# Shaping a nanobody against a sulfur carrier protein

A phenylalanine on a strand near the end of the target's chain offers a broad, oily ring for a binder to lean on. The target is the molybdopterin synthase sulfur carrier subunit from Thermocladium, and the binder is a 114-residue nanobody. Every structure and binding outcome here is a prediction, untested by experiment.

Target sequence: MRIKVWFLATLFNLAGDLWINMAVPDGATINDLLQAISNIKPAVIHAVMDGERLKRDYIITVNGRDIAFLSGSMTVLREGDEVAIFPSLILS

Starting nanobody: QVQLVESGGGLVQVGGSLRLSCVVSGSIDNVISVGWYRQAPGKRREMVADIFINGNIYYAGSVKGRFTISRDNAKKTSYLQMNNVKPEDTGVYYCRLFATRMYWGQGTQVTVSS

Backbone model:
Amino acid sequence: MRIKVWFLATLFNLAGDLWINMAVPDGATINDLLQAISNIKPAVIHAVMDGERLKRDYIITVNGRDIAFLSGSMTVLREGDEVAIFPSLILS
Amino acid sequence: QVQLVESGGGLVQVGGSLRLSCVVSGSIDNVISVGWYRQAPGKRREMVADIFINGNIYYAGSVKGRFTISRDNAKKTSYLQMNNVKPEDTGVYYCRLFATRMYWGQGTQVTVSS
């Protein structure tokens, strides 16, 4: 299935692309997508991940919904989903 | 249906100023950010400025200090104030709204002449 991934704000410079299309197996999760992205955009993944966890400074949305309000990294993706990665909306 | 309409593009002299406007029509929920992007011929579309719902503002390094993004929520309008423009600012400027998906305007041409 095809997933559109957006690299917003400061991540645009690291990615070198505003967005990419990713081919992932049917039933793939956000965790699976992040692993797939790491194969082509390792600098982005290094910037936003601490080991296997998303850094608190970043948000991932699926169709505009923060995965924290879904199943987190285990959120299941569907054909044509739009995933966006961007800096946290929360200011300290 | 959501539509974004840009205005204010045109010809501007090097060192001059121009103000772009983007009016959002229709109903849209869960807006995360509004931004301005540009594309020169033969180049990819790039971020110019982006303002997130929490008030955080991001600029491309090439426009920082010269361009200002702002919003008027009552008018459902975003603005890009372009000051001290340079030849490399030439391109088509797109308004973008990030919500359940990305919504784009049709673009407005900005041409910087010497």

Numbering runs sequentially along each chain, without an antibody scheme. That phenylalanine is target F86, initially contacted by binder I32, F52 and F98, one from each CDR loop. Each candidate makes substitutions in the best nanobody so far, called the reference.

Candidate 1. In the N54G variant, the predicted hold on the target is about unchanged. Binder N54, in CDR2, rests against target L89 and hydrogen-bonds to its backbone, whereas glycine only grazes it. A new contact between binder M47 and target F12 may offset the loss. The starting design remains the reference.

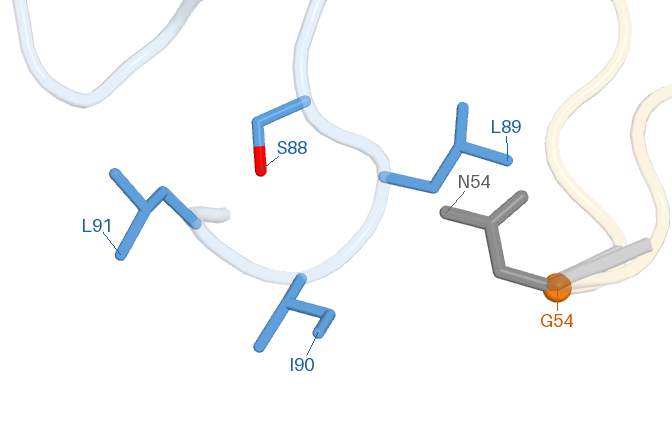
N54G beside target S88 through L91, with the old side chain gray, the new one orange and target residues blue. These views use one predicted model apiece and draw its polar contacts as dashes; the description keeps to bonds found in a majority of the models.

Candidate 2. I32L with N56T is likely a setback. In the reference, CDR1's I32 sits against target G64 and F86, while CDR2's N56 brushes target S88 and L91. The variant cannot be placed reliably on the target, and neither substitution can be blamed alone.

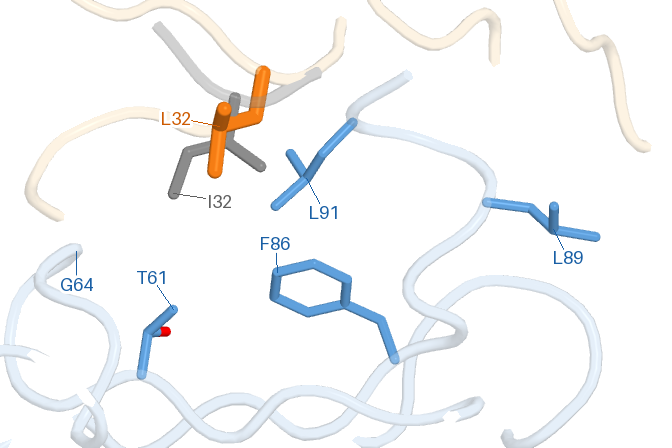
I32L near target T61, G64 and F86.

Candidate 3. Set against the reference, the variant with N54M, N56L and F98L is predicted to bind far more weakly. It has no dependable bound arrangement. Two polar CDR2 side chains turn oily, and CDR3 loses the ring that lay against target L8, A84 and F86. Any of these changes could be responsible.

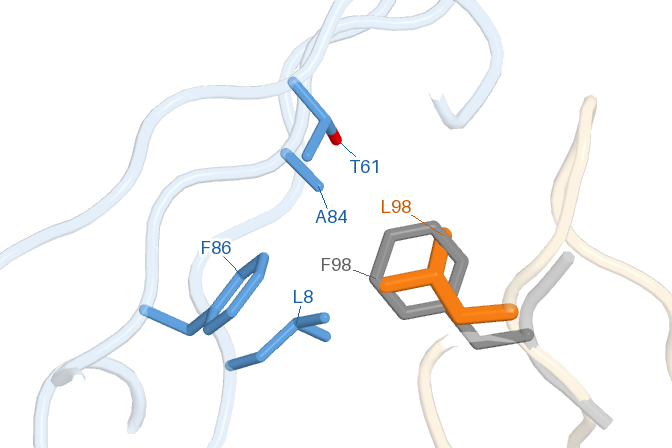
F98L among target L8, T61, A84 and F86.

Candidate 4. With F52E and R96Y, the modelled interface binds far worse. Binder F52 had covered target A9, F86 and L89, while CDR3's R96 only skimmed target L8. A charge probably suits that nonpolar patch poorly, but no trustworthy structure emerges, and the tyrosine may contribute too.

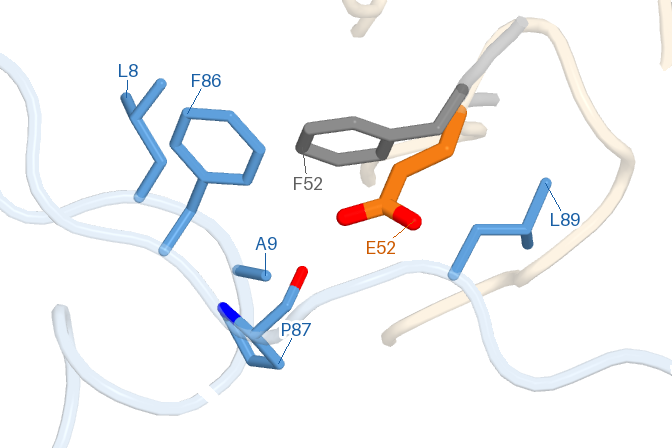
F52E facing target A9, F86 and L89.

Candidate 5. N54D strengthens the predicted hold and becomes the reference. Aspartate keeps asparagine's packing and backbone hydrogen bond at target L89, while binder F52 shifts from target L89 to L8. That shift may help, though the unchanged contacts at position 54 do not explain the gain.

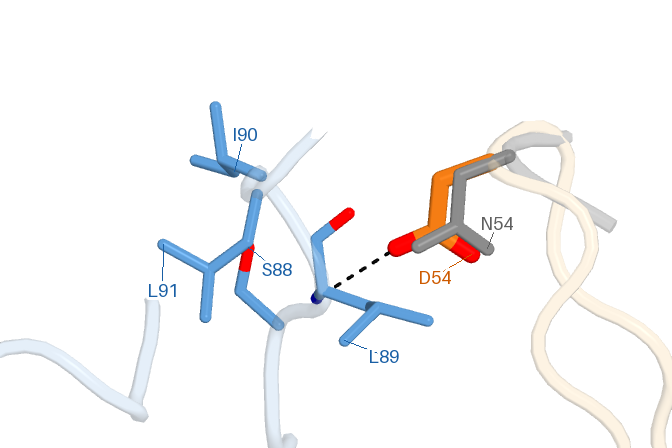
N54D alongside target S88 through L91.

Candidate 6. N56D is likely a wash. Either side chain lies against target L89, but binder D54 loses its hydrogen bond to that residue, and binder F52 lets go of target L8. These losses carry no evident cost, and the reference stays.

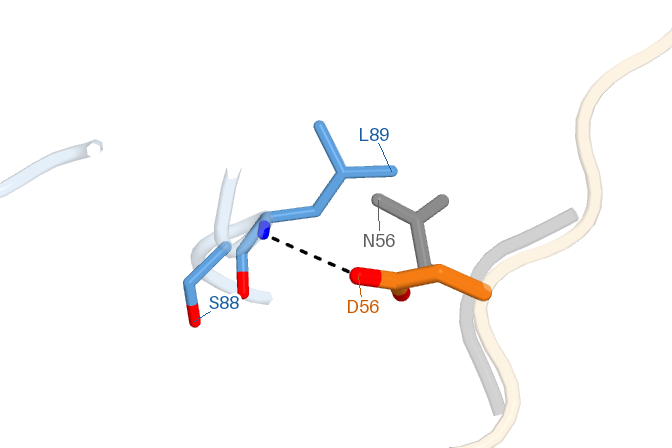
N56D next to target S88 and L89.

Candidate 7. Compared with the reference, T100N is predicted to be a stronger binder, and it is carried forward. At this CDR3 position, threonine and asparagine both just graze target N63 and G64, so the contacts leave the improvement unexplained.

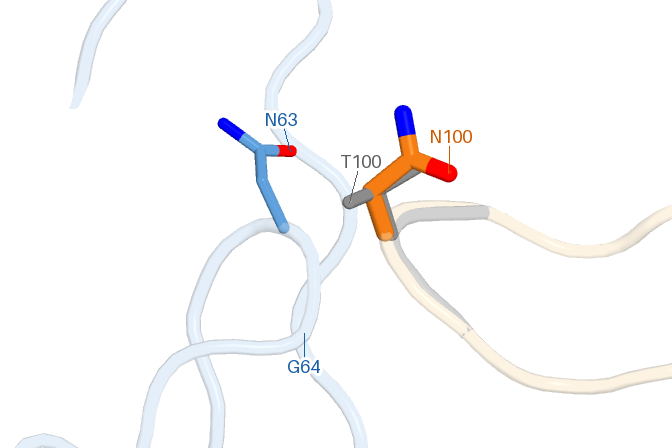
T100N near target N63 and G64.

Candidate 8. With I32L, D54G and N56D together, the computed interface binds better. The hydrogen bond to target L89's backbone passes from binder position 54 to D56, while binder L32 keeps target G64 but gives up F86. Since N56D alone brought no gain, it may work better without a second negative charge nearby, though this combination cannot establish that. All three enter the reference.

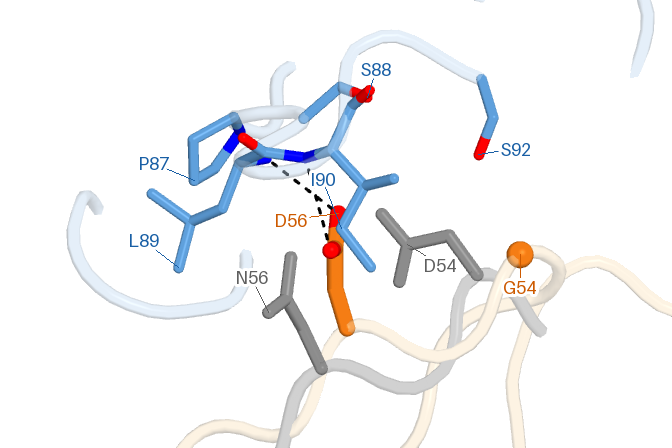
N56D and D54G beside target S88, L89 and I90.

Candidate 9. In the L32A variant, the expected hold is far weaker. The binder's leucine had rested on target G64, and with alanine no reliable complex is found. Glycine leaves the target's backbone exposed, and reaching it plausibly takes a larger side chain such as leucine or isoleucine.

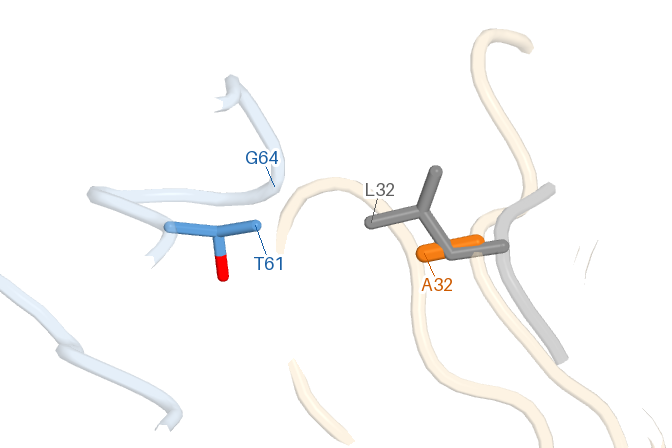
L32A opposite target T61 and G64.

Candidate 10. F52P with G54L is likely a major setback. Proline removes the ring covering target L8, A9 and F86, and leucine adds bulk where glycine had only brushed target I90. Both could also reshape CDR2, but the variant's placement is too uncertain to tell.

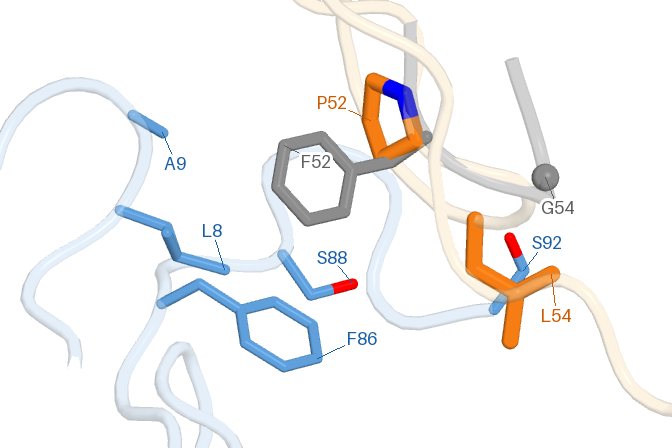
F52P and G54L laid onto the earlier design's pose, near target L8, A9, F86 and S88.

Candidate 11. Against the reference, F98N is predicted to be a far weaker binder. A small polar amide replaces the CDR3 ring that spanned target L8, A84 and F86, and no convincing complex remains. This time position 98 changes alone, which suggests that its hydrophobic cover is central to the interface.

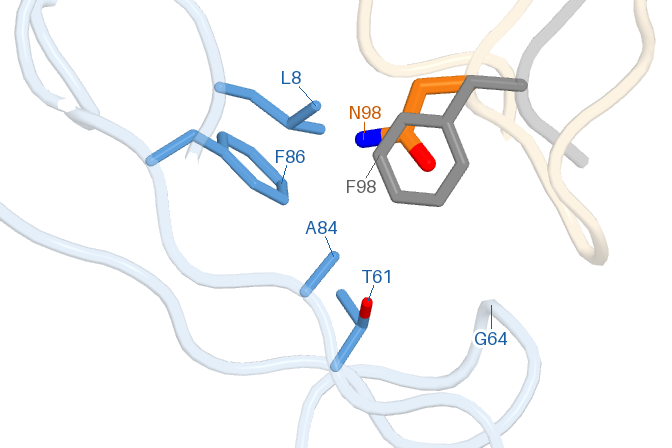
F98N among target L8, A84 and F86.

Candidate 12. For R101W, the modelled interface binds far worse. CDR3's R101 makes only glancing contact with target E82, yet the tryptophan variant cannot be positioned with confidence. Lost charge attraction or awkward bulk may be the cause, but so light a contact does not settle it.

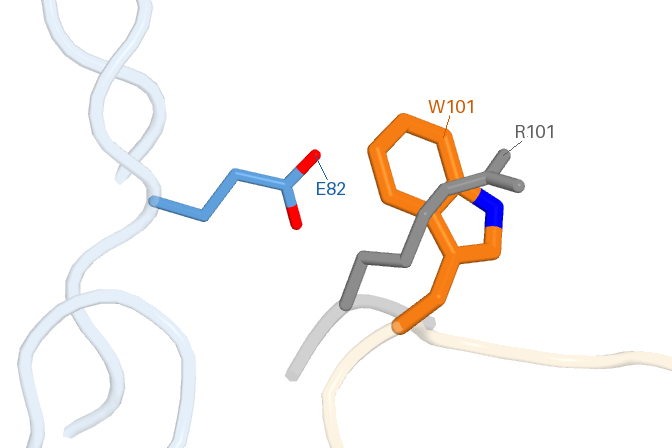
R101W near target E82.

Candidate 13. G55F leaves the predicted hold far weaker. This CDR2 glycine has no consistent target contact, and phenylalanine merely skims target I90. The contacts explain little, so perhaps the loop needs glycine's flexibility to make its turn.

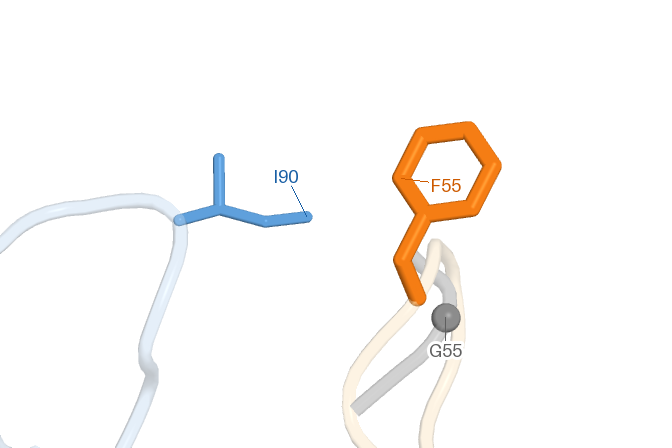
G55F beside target I90.

Candidate 14. G54R with Y58F is likely an improvement. Binder R54 lightly touches target I59, S88 and I90 through S92. Binder F58 keeps tyrosine's contacts with target A9, T10 and P87 and adds L89, a largely nonpolar setting that may suit a ring without a hydroxyl. Meanwhile binder D56 gains target S88, and binder F52 loses target L8 and A9. The credit cannot be divided, and both substitutions join the reference.

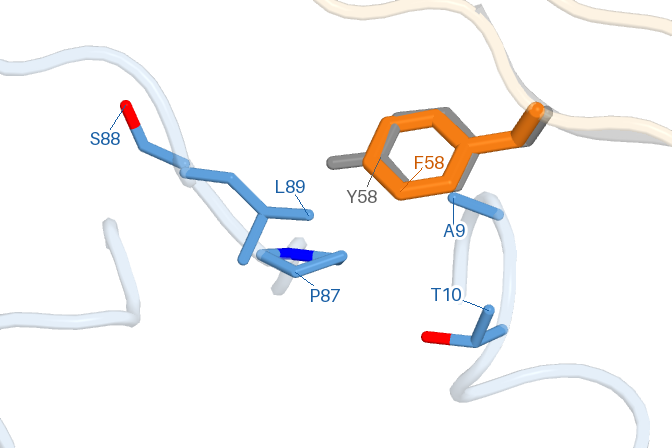
Y58F with target A9, T10, P87 and L89.

Candidate 15. The D56F variant is expected to bind far more weakly than the reference. Binder D56 nestles against target S88, L89 and I90 and hydrogen-bonds to the backbone of the last two. Phenylalanine cannot make those bonds and retains only the L89 contact. Binder R44 also loses its bond to target G16, and binder F58 its contact with target P87. Despite its oily side chains, this target loop seems to want a polar partner for its backbone.

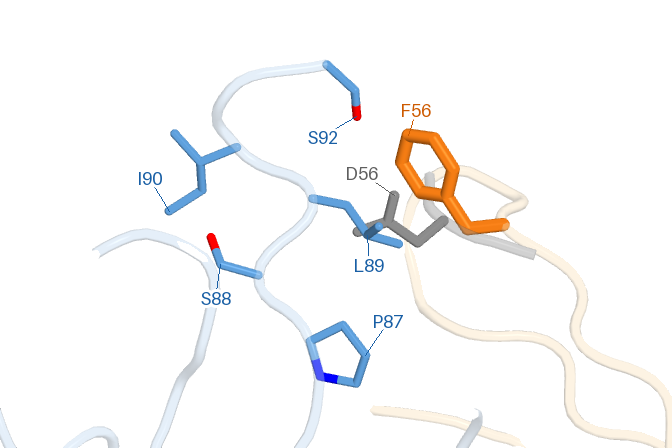
D56F against target S88, L89 and I90.

Candidate 16. With F52L and D56I, the computed interface binds far worse. Leucine replaces the ring on target F86, and isoleucine cannot reproduce aspartate's bonds to target L89 and I90. No reliable arrangement emerges. The D56F result makes the lost bonds a plausible cause, but the share due to F52L is unknown.

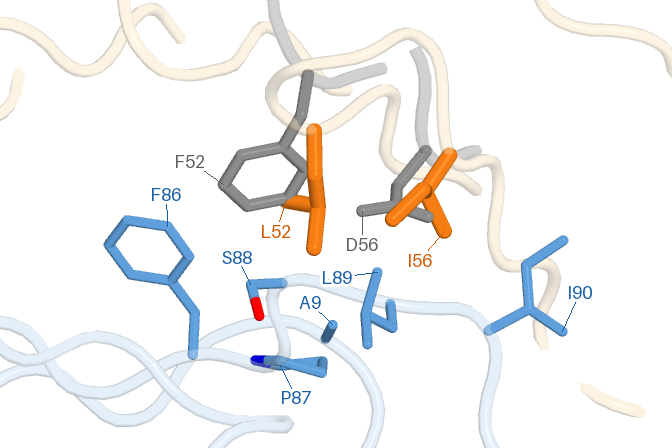
D56I and F52L near target F86, L89 and I90.

Candidate 17. In the R101N variant, the predicted hold is weaker. Asparagine grazes target E82 just as arginine does, so the contacts show no clear loss. Both replacements tried here remove a positive charge, which hints at a longer-range attraction to that glutamate. Arginine stays.

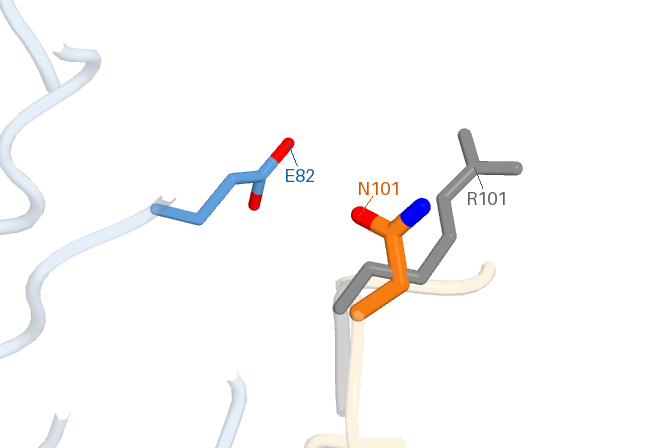
R101N near target E82.

The best design is candidate 14, predicted to bind far better than the start, with a confidently modelled interface. Relative to the starting nanobody, it carries I32L, N54R, N56D, Y58F and T100N.

Final nanobody: QVQLVESGGGLVQVGGSLRLSCVVSGSIDNVLSVGWYRQAPGKRREMVADIFIRGDIFYAGSVKGRFTISRDNAKKTSYLQMNNVKPEDTGVYYCRLFANRMYWGQGTQVTVSS

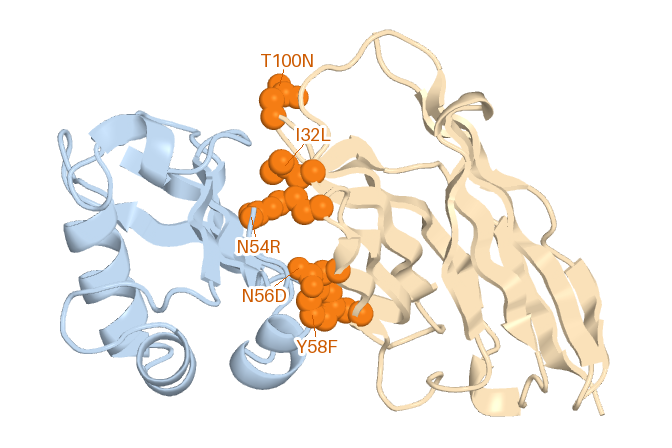
The final complex, with the target pale blue, the binder pale orange and side chains that differ from the start as orange spheres.

The predictions favor a binder that covers this target's nonpolar face with rings: F98 on target L8, A84 and F86, F52 on target F86, and F58 on target A9, T10, P87 and L89. Binder Y37, M102 and W104 extend that cover over target W6, L8 and L18, while binder R44, E46 and M47 meet target A9, F12 and G16, although none of these six positions was varied.

Around that face, the predictions favor aspartate at binder position 56 to bond with the backbone of target L89 and I90. They also favor a sizeable aliphatic side chain at binder position 32 against target G64, whose backbone bonds to binder N30 in the final model. On the binder's periphery they prefer glycine at 55, asparagine at 100 and arginine at 101, while position 54 accepts quite different residues. The changes to avoid are shrinking 32 to alanine, adding bulk at 55, making 56 hydrophobic, and removing the ring at 98 or the charge at 101. Replacing F52 also looks risky, though it was only ever tried alongside other substitutions.